The target was a BolA family transcriptional regulator from Acidobacteriota.

Target sequence: MTLKETVLTRLKETFPDAKMVLTDTTGTNDHWHLEIASDTFKGMSRVKQHQAIYKPLRDLIDSNQVHALKITTFTAENWPHG

Starting antibody Fv, with heavy (H:) and light (L:) chains each numbered sequentially: VH: EVQLQQSGPELVQPGASVKISCKTSGYTFTFFTMHWVKQSHGKSLEWIGGIFVANGDTSYKQSFKDKATLTVDKSSSTAYMELNSLTSEDSAVYYCATDFEFYWGQGTLVTVSA VL: DILLTQSPAILSVSPGERVSFSCRASQSVEHSLHWFQQRINGSPRLLIEYVKILASGIPSRFSGSGSGTDFTLTINSVESEDIADYYCQQSKLTTETFGSGTKLEIK

Folding the sequences together gives this model.
Amino acid sequence: MTLKETVLTRLKETFPDAKMVLTDTTGTNDHWHLEIASDTFKGMSRVKQHQAIYKPLRDLIDSNQVHALKITTFTAENWPHG
Amino acid sequence: EVQLQQSGPELVQPGASVKISCKTSGYTFTFFTMHWVKQSHGKSLEWIGGIFVANGDTSYKQSFKDKATLTVDKSSSTAYMELNSLTSEDSAVYYCATDFEFYWGQGTLVTVSA
Amino acid sequence: DILLTQSPAILSVSPGERVSFSCRASQSVEHSLHWFQQRINGSPRLLIEYVKILASGIPSRFSGSGSGTDFTLTINSVESEDIADYYCQQSKLTTETFGSGTKLEIK
């Protein structure tokens, strides 16, 4: 599995209802932007939303498999990808 | 409350170096990229570069690769930018800004005088 | 690098008027376009993220629209506190860029 597939699989396991897009922001497979929406974010602060997303990915980030990751959270109503 | 508190203004001579600090609080510093932005007097905003705090990975605008060095200290939740070989063209306000909801520091004025 | 072109450079309007700011990108940024306000002697402040999402604490008179390469920030009834410079910014690429800005003046 590619790194992209691994990240998305882990997040889908953690957030089964999630809508997700993971984009390579440099074209070199080392800088990623995750856009994610899940009903589990309702009632959470933005800080807590990011913590919940970061947790299943921590080992990939700490081992430098994911070189850079930007995380943007959305409500279902604000999800920009059709 | 999220805060990005930058170090105070710098008056320096040409050829010197300066290191600007950006101390953060109110969010998880290690989860996000810290960006640095230049604004010359009366000019637009110019992105310098960013550092992914978790692992120290840096990206720079090409024109700043030999000018700026970005570092972090995770234990103090502080980001740094060092500017070297200063000239009058480097006189500007410099901002730190976090990927976390686009919070900005108050800016640091750097004045390079003969 | 993605060039962001803002027009006009200066908008001069009366209080209560509707005003629109234009931002055009040299290539598609999809929806990764954000708007900032900078008052005199202040830091930039996020107004709108991802084209149309109003930032926390920003009045509902601000709105955004567009996609791809053409984007608009609108103030539906300008107030005197809105005197500021307004910048668009793209985050589609890691090398982020800002527009040249539009100054709003109020008579």

Every structure and every effect on binding here was computed, and none was measured.

## Trial 1: Light-chain loops

When L:Y50N+L:I53A+L:L93N went into the binder, predicted affinity fell sharply. L:Y50 had hydrogen-bonded to target H33 and T72 and rested against F74. L:I53 had touched target F74 and N78, while L:L93 only grazed T25. The variant could not be placed reliably, so we can only infer that smaller side chains left the F74 patch uncovered.

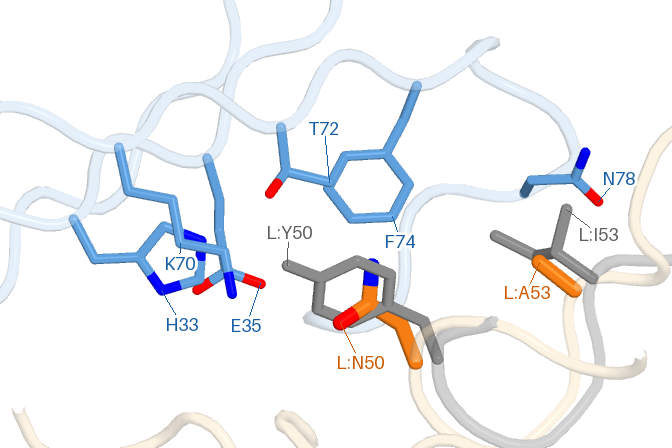
L:Y50N+L:I53A, with old side chains gray and new ones orange, beside target H33, T72, F74 and N78 in blue. Dashes in these pictures mark polar contacts in a single prediction; the description keeps to bonds found in a majority of the models.

## Trial 2: Threonine in CDR-H2

Introduced into the binder, H:N55T gave a greatly improved predicted affinity and was carried forward. The asparagine had hydrogen-bonded to target N64 and the backbone of H67. Threonine kept only the backbone bond, but also settled against H67. Its compact, branched shape may have suited that loop, outweighing contacts lost elsewhere.

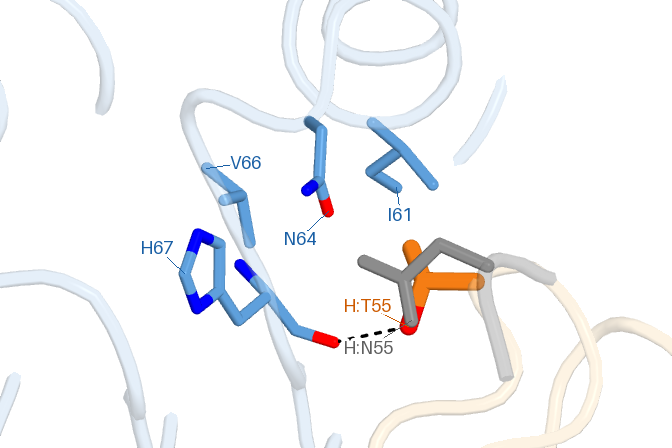
H:N55T beside target N64 and H67.

## Trial 3: Smaller heavy-chain residues

H:F52L+H:S59G+H:F100I probably impaired binding severely, according to the prediction. H:F52 had lain against target H67, A68 and L69, and H:F100 against R46 and V47, whereas H:S59 hardly reached H31. No trustworthy complex emerged. Losing the broad aromatic faces was a plausible cause, though no change was isolated.

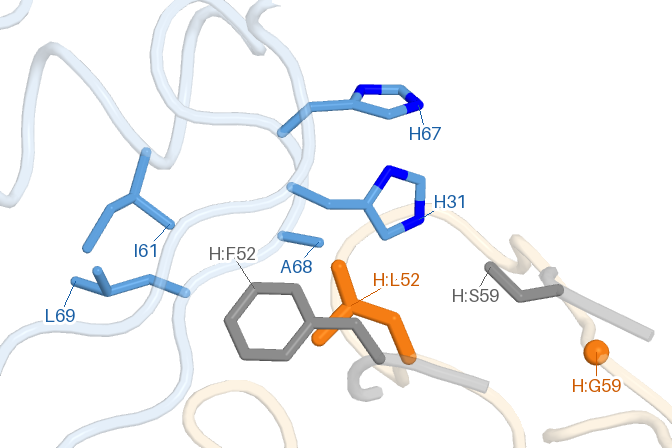
H:F52L+H:S59G near target H31, H67, A68 and L69.

## Trial 4: Across the heavy-chain loops

Relative to the best design so far, H:Y27R+H:F52I+H:D99E made a far poorer predicted binder. H:Y27 and H:D99 had merely brushed target V47 and K70, respectively, and the new binding geometry was uncertain. Suspicion again fell on removing the H:F52 ring, although the other changes could have contributed.

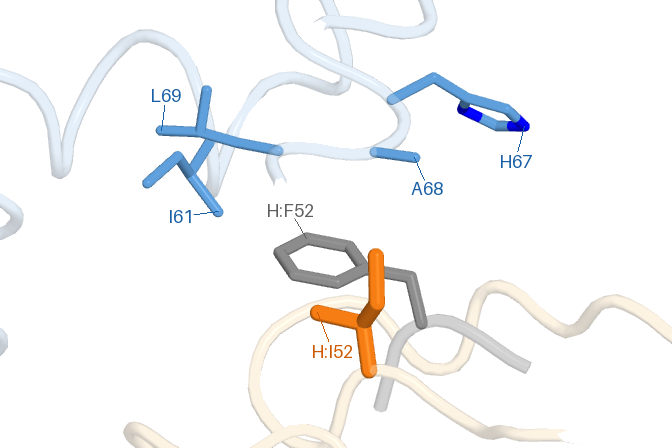
H:F52I beside target H67, A68 and L69.

## Trial 5: Tyrosine, serine and arginine

With H:F31Y+H:D57S+L:Y50R in the binder, computed affinity dropped steeply. H:Y31 kept its predecessor's contacts and added target V47 and a backbone hydrogen bond to Y54. But H:S57 lost the aspartate's hydrogen bond to target H31, and L:R50 lost the tyrosine's to T72. Those polar pairings may have mattered more than the gains.

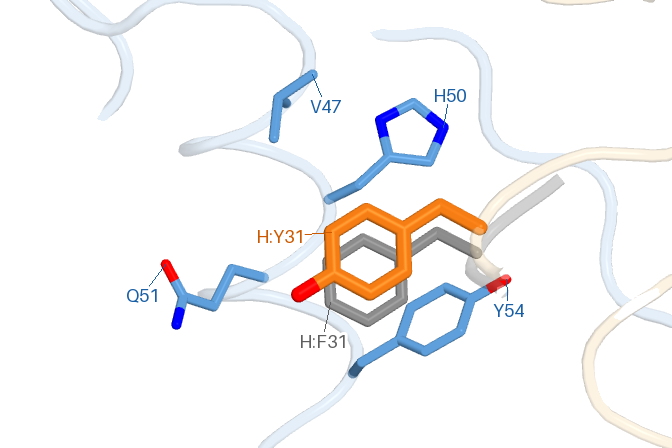
H:F31Y among target V47, H50, Q51 and Y54.

## Trial 6: Around both CDR2 loops

Introduced together, H:T55N+L:E49Y+L:Y50S left predicted affinity badly compromised. H:N55 regained its bond to target N64 but undid the earlier beneficial change. L:Y49 gave up the glutamate's salt bridge to target R46, and L:S50 touched F74 without reaching T72. Any of these could have been costly.

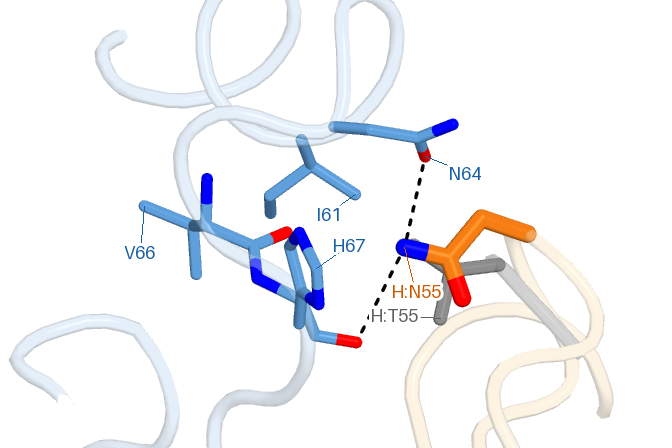
H:T55N beside target N64 and H67.

## Trial 7: Leucines and a histidine

H:T55L+L:I53H+L:T94L was predicted to impair binding greatly. H:T55 had hydrogen-bonded to the target's H67 backbone and L:T94 to T25, while L:I53 had covered F74 and N78. Leucine side chains cannot form hydrogen bonds, but without a dependable structure that explanation stayed tentative.

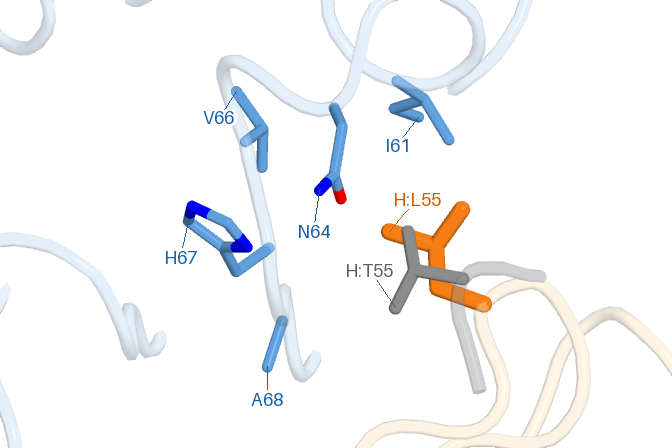
H:T55L near target N64, V66 and H67.

## Trial 8: Replacing hydroxyl-bearing residues

Compared with the best design so far, H:S59R+L:Y50F+L:S91G made a poorer binder in the model. L:F50 still lay against target T72 and F74 but lacked the bond to T72, and L:G91 lost the serine's bond to K70. H:R59, like the serine before it, scarcely met target H31. The missing light-chain hydroxyls seemed the likelier cause.

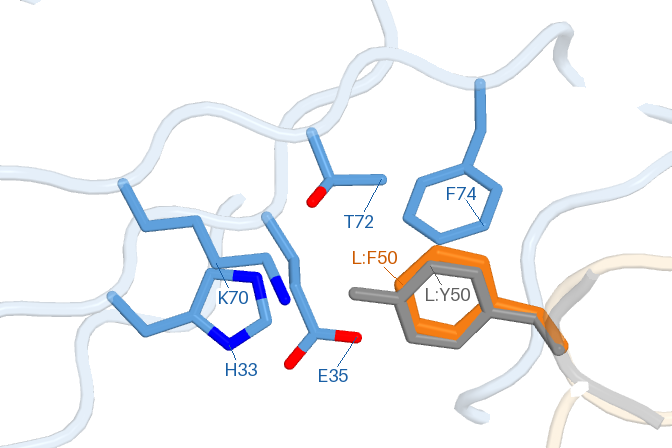
L:Y50F beside target H33, T72 and F74.

## Trial 9: Histidine in CDR-H2

When H:D57H went in alone, predicted affinity fell. The aspartate had touched target H31 and H67 and hydrogen-bonded to H31, whereas histidine retained only the H67 contact. Leaving target H31 without that partner may have explained the decline.

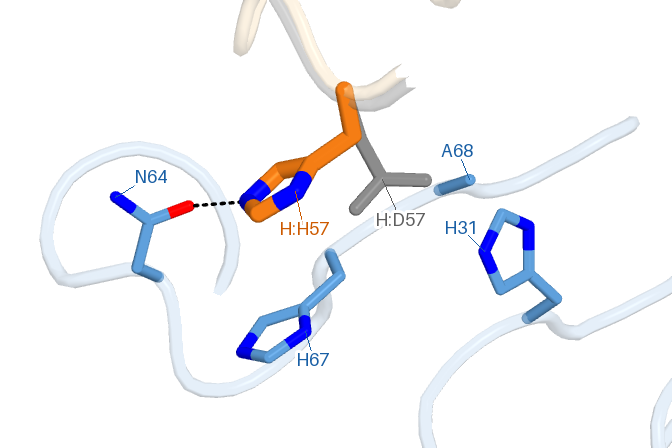
H:D57H near target H31 and H67.

## Trial 10: Phenylalanine in CDR-L1

Introduced into the binder, L:H31F left computed affinity roughly conserved, and it was not kept. Both rings leaned on target P80, suggesting that a flat surface, polar or not, was enough there.

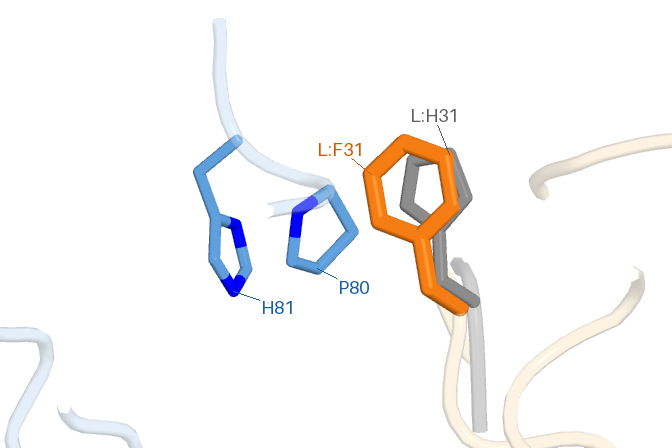
L:H31F beside target P80 and H81.

## Trial 11: Asparagine at heavy position 31

H:F31N probably weakened binding, the modelling indicated. Phenylalanine had spanned H50, Q51 and Y54 on a target helix. Asparagine touched only Y54, adding a backbone hydrogen bond to it, and was perhaps too short to cover the rest.

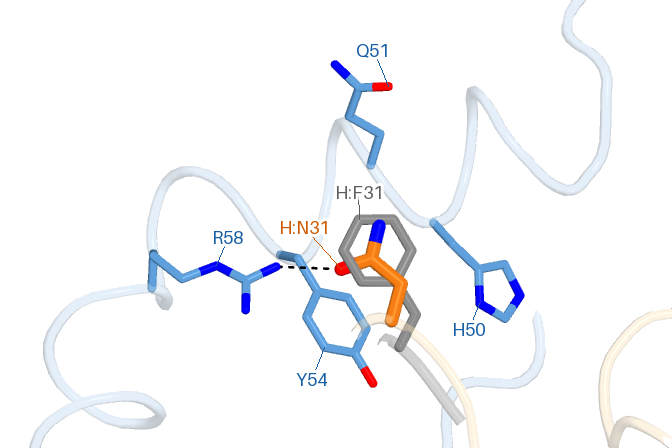
H:F31N facing target H50, Q51 and Y54.

## Trial 12: Glutamate at heavy position 31

Relative to the best design so far, H:F31E made a better predicted binder and was carried forward. Glutamate lost the ring's contact with target H50 but held Q51 and Y54, while H:T28 gained a hydrogen bond to Q51. Being longer than asparagine, it may have preserved enough coverage while allowing that neighbouring bond to form.

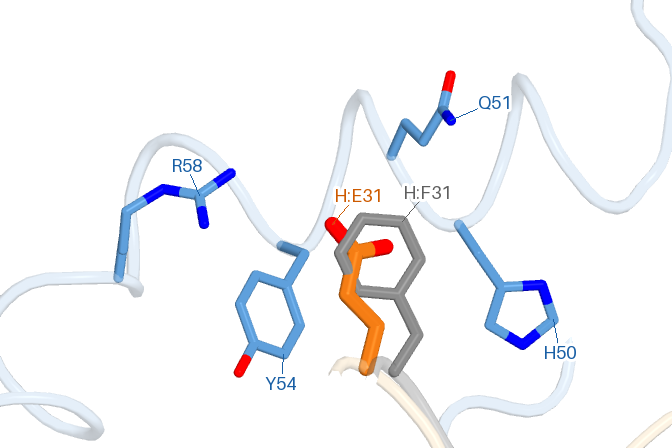
H:F31E facing target H50, Q51, Y54 and R58.

## Trial 13: Glutamine in CDR-H1

When H:F32Q was put in, predicted affinity held about level, and the change was set aside. Phenylalanine had pressed against target H50, which glutamine only skimmed, and L:T94 lost its bond to target T25. Neither contact appeared essential.

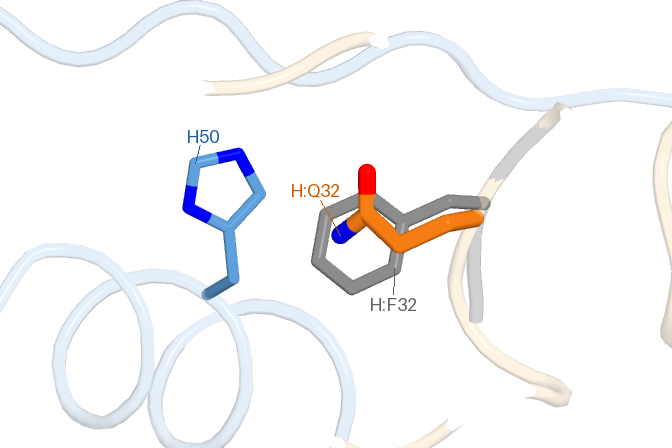
H:F32Q beside target H50.

## Trial 14: Histidine, lysine and isoleucine

Introduced together, H:D57H+L:S32K+L:T94I gave improved predicted affinity, and all were carried forward. H:H57 again lost the aspartate's bond to target H31. However, L:I94 traded the threonine's bond to target T25 for packing against T26 and H31. L:K32 touched and hydrogen-bonded to target H33, where serine had made no lasting contact. Since H:D57H alone had been unfavorable earlier, the light-chain pair plausibly supplied the gain, though their shares could not be separated.

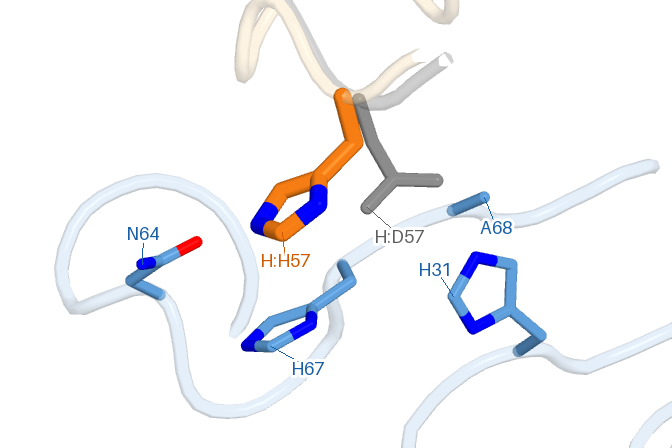
H:D57H near target H31 and H67.

## Trial 15: Asparagine at heavy position 33

H:T33N was expected to impair binding. Threonine had lacked a steady partner, and asparagine found a hydrogen bond to the target's L69 backbone. Meanwhile, H:E31 lost the packing and hydrogen bond it had by then acquired with target H50. The new bond may have cost more than it returned.

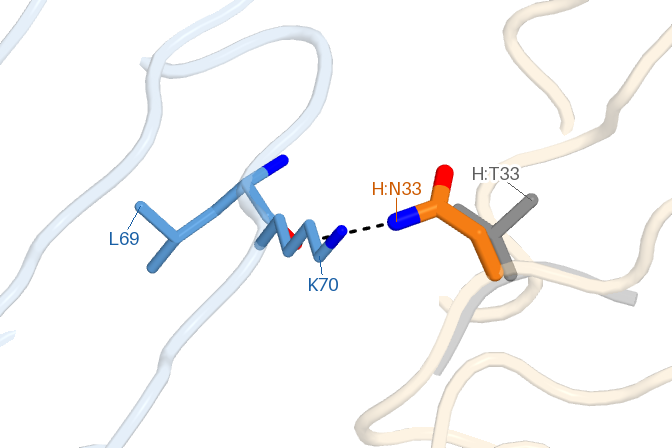
H:T33N beside target L69 and K70.

## Trial 16: Tyrosine in CDR-L3

Against the best design so far, L:E96Y made a roughly equivalent predicted binder and was not adopted. Glutamate had made no consistent contact, while tyrosine hydrogen-bonded to target K70. The contacts did not explain why this brought no benefit.

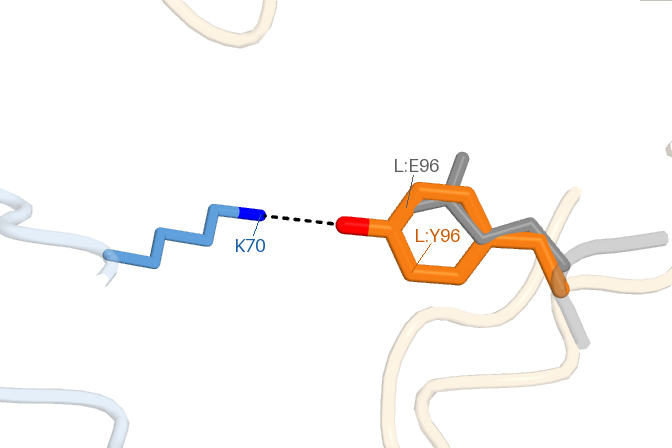
L:E96Y beside target K70.

## Trial 17: Polar heavy-chain residues

When H:F32Q+H:T33N+H:F100D entered the binder, modelled affinity fell. H:Q32 added a hydrogen bond to target H50, and H:N33 one to the L69 backbone. H:D100 exchanged the ring's packing against target R46 and V47 for a salt bridge to R46. H:E31 gained a salt bridge to target R58 but lost H50, and H:T28 lost its bond to Q51. The new polar links apparently did not repay these losses, and H:T33N had already been unfavorable alone.

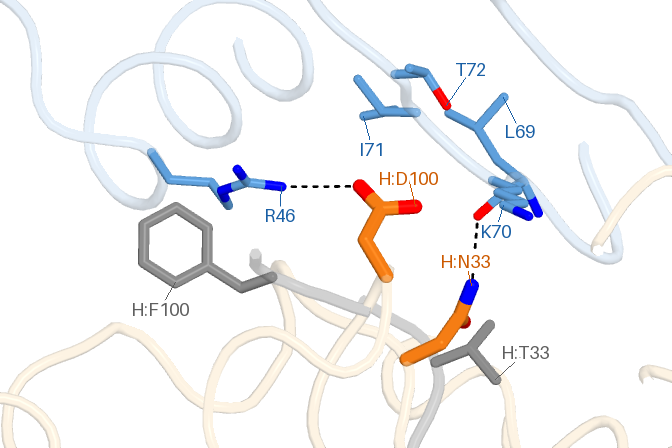
H:F100D+H:T33N near target R46, L69 and K70, with the old binder laid onto the new pose.

## Trial 18: Glutamine revisited

Introduced alone into the updated binder, H:F32Q left predicted affinity essentially conserved and was not kept. A hydrogen bond to target H50 replaced the ring's packing. H:F100 also reached target H50, while H:E31 let go of H50 and Q51, so gains and losses may have cancelled.

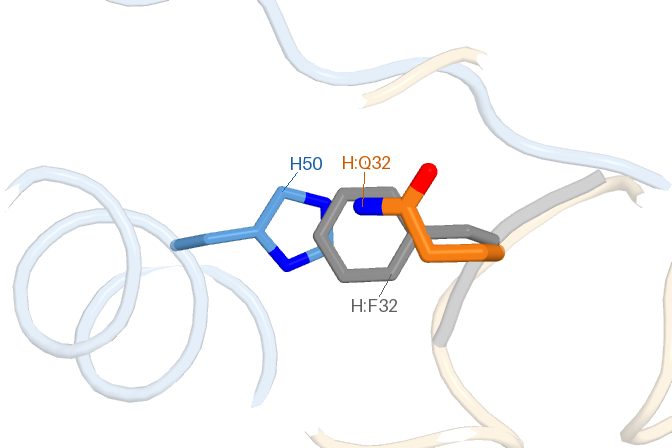
H:F32Q next to target H50.

## What the predictions favored

The best design overall carried H:F31E+H:N55T+H:D57H+L:S32K+L:T94I and was predicted to bind far better than the starting antibody.

Final sequence: VH: EVQLQQSGPELVQPGASVKISCKTSGYTFTEFTMHWVKQSHGKSLEWIGGIFVATGHTSYKQSFKDKATLTVDKSSSTAYMELNSLTSEDSAVYYCATDFEFYWGQGTLVTVSA VL: DILLTQSPAILSVSPGERVSFSCRASQSVEHKLHWFQQRINGSPRLLIEYVKILASGIPSRFSGSGSGTDFTLTINSVESEDIADYYCQQSKLITETFGSGTKLEIK

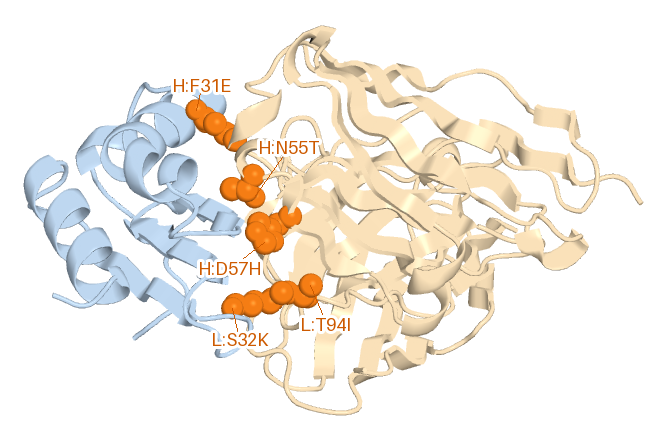
The final complex, with the target pale blue, the binder pale orange and side chains that differ from the start as orange spheres.

The clearest preferences came from single changes. The predictions favored a compact hydrogen-bonding residue, H:T55, against target H67, and a longer polar one, H:E31, along the helix bearing H50, Q51 and Y54. They also favored the long, hydrogen-bonding L:K32 at target H33 and the hydrophobic L:I94 at T26 and H31, though only tested together with H:H57.

Evidence from combined changes, which was less certain, favored keeping aromatic rings at H:F52, against target H67 to L69, and at H:F100, against R46 and V47. It likewise supported the acidic L:E49 opposite target R46, both the ring and hydroxyl of L:Y50 at H33, T72 and F74, and the hydrophobic L:I53 beside F74.

The predictions tolerated L:H31F, H:F32Q and L:E96Y. They argued against asparagine at heavy positions 31 and 33, against removing H:D57 without another partner for target H31, and against adding polar bonds at the expense of established packing.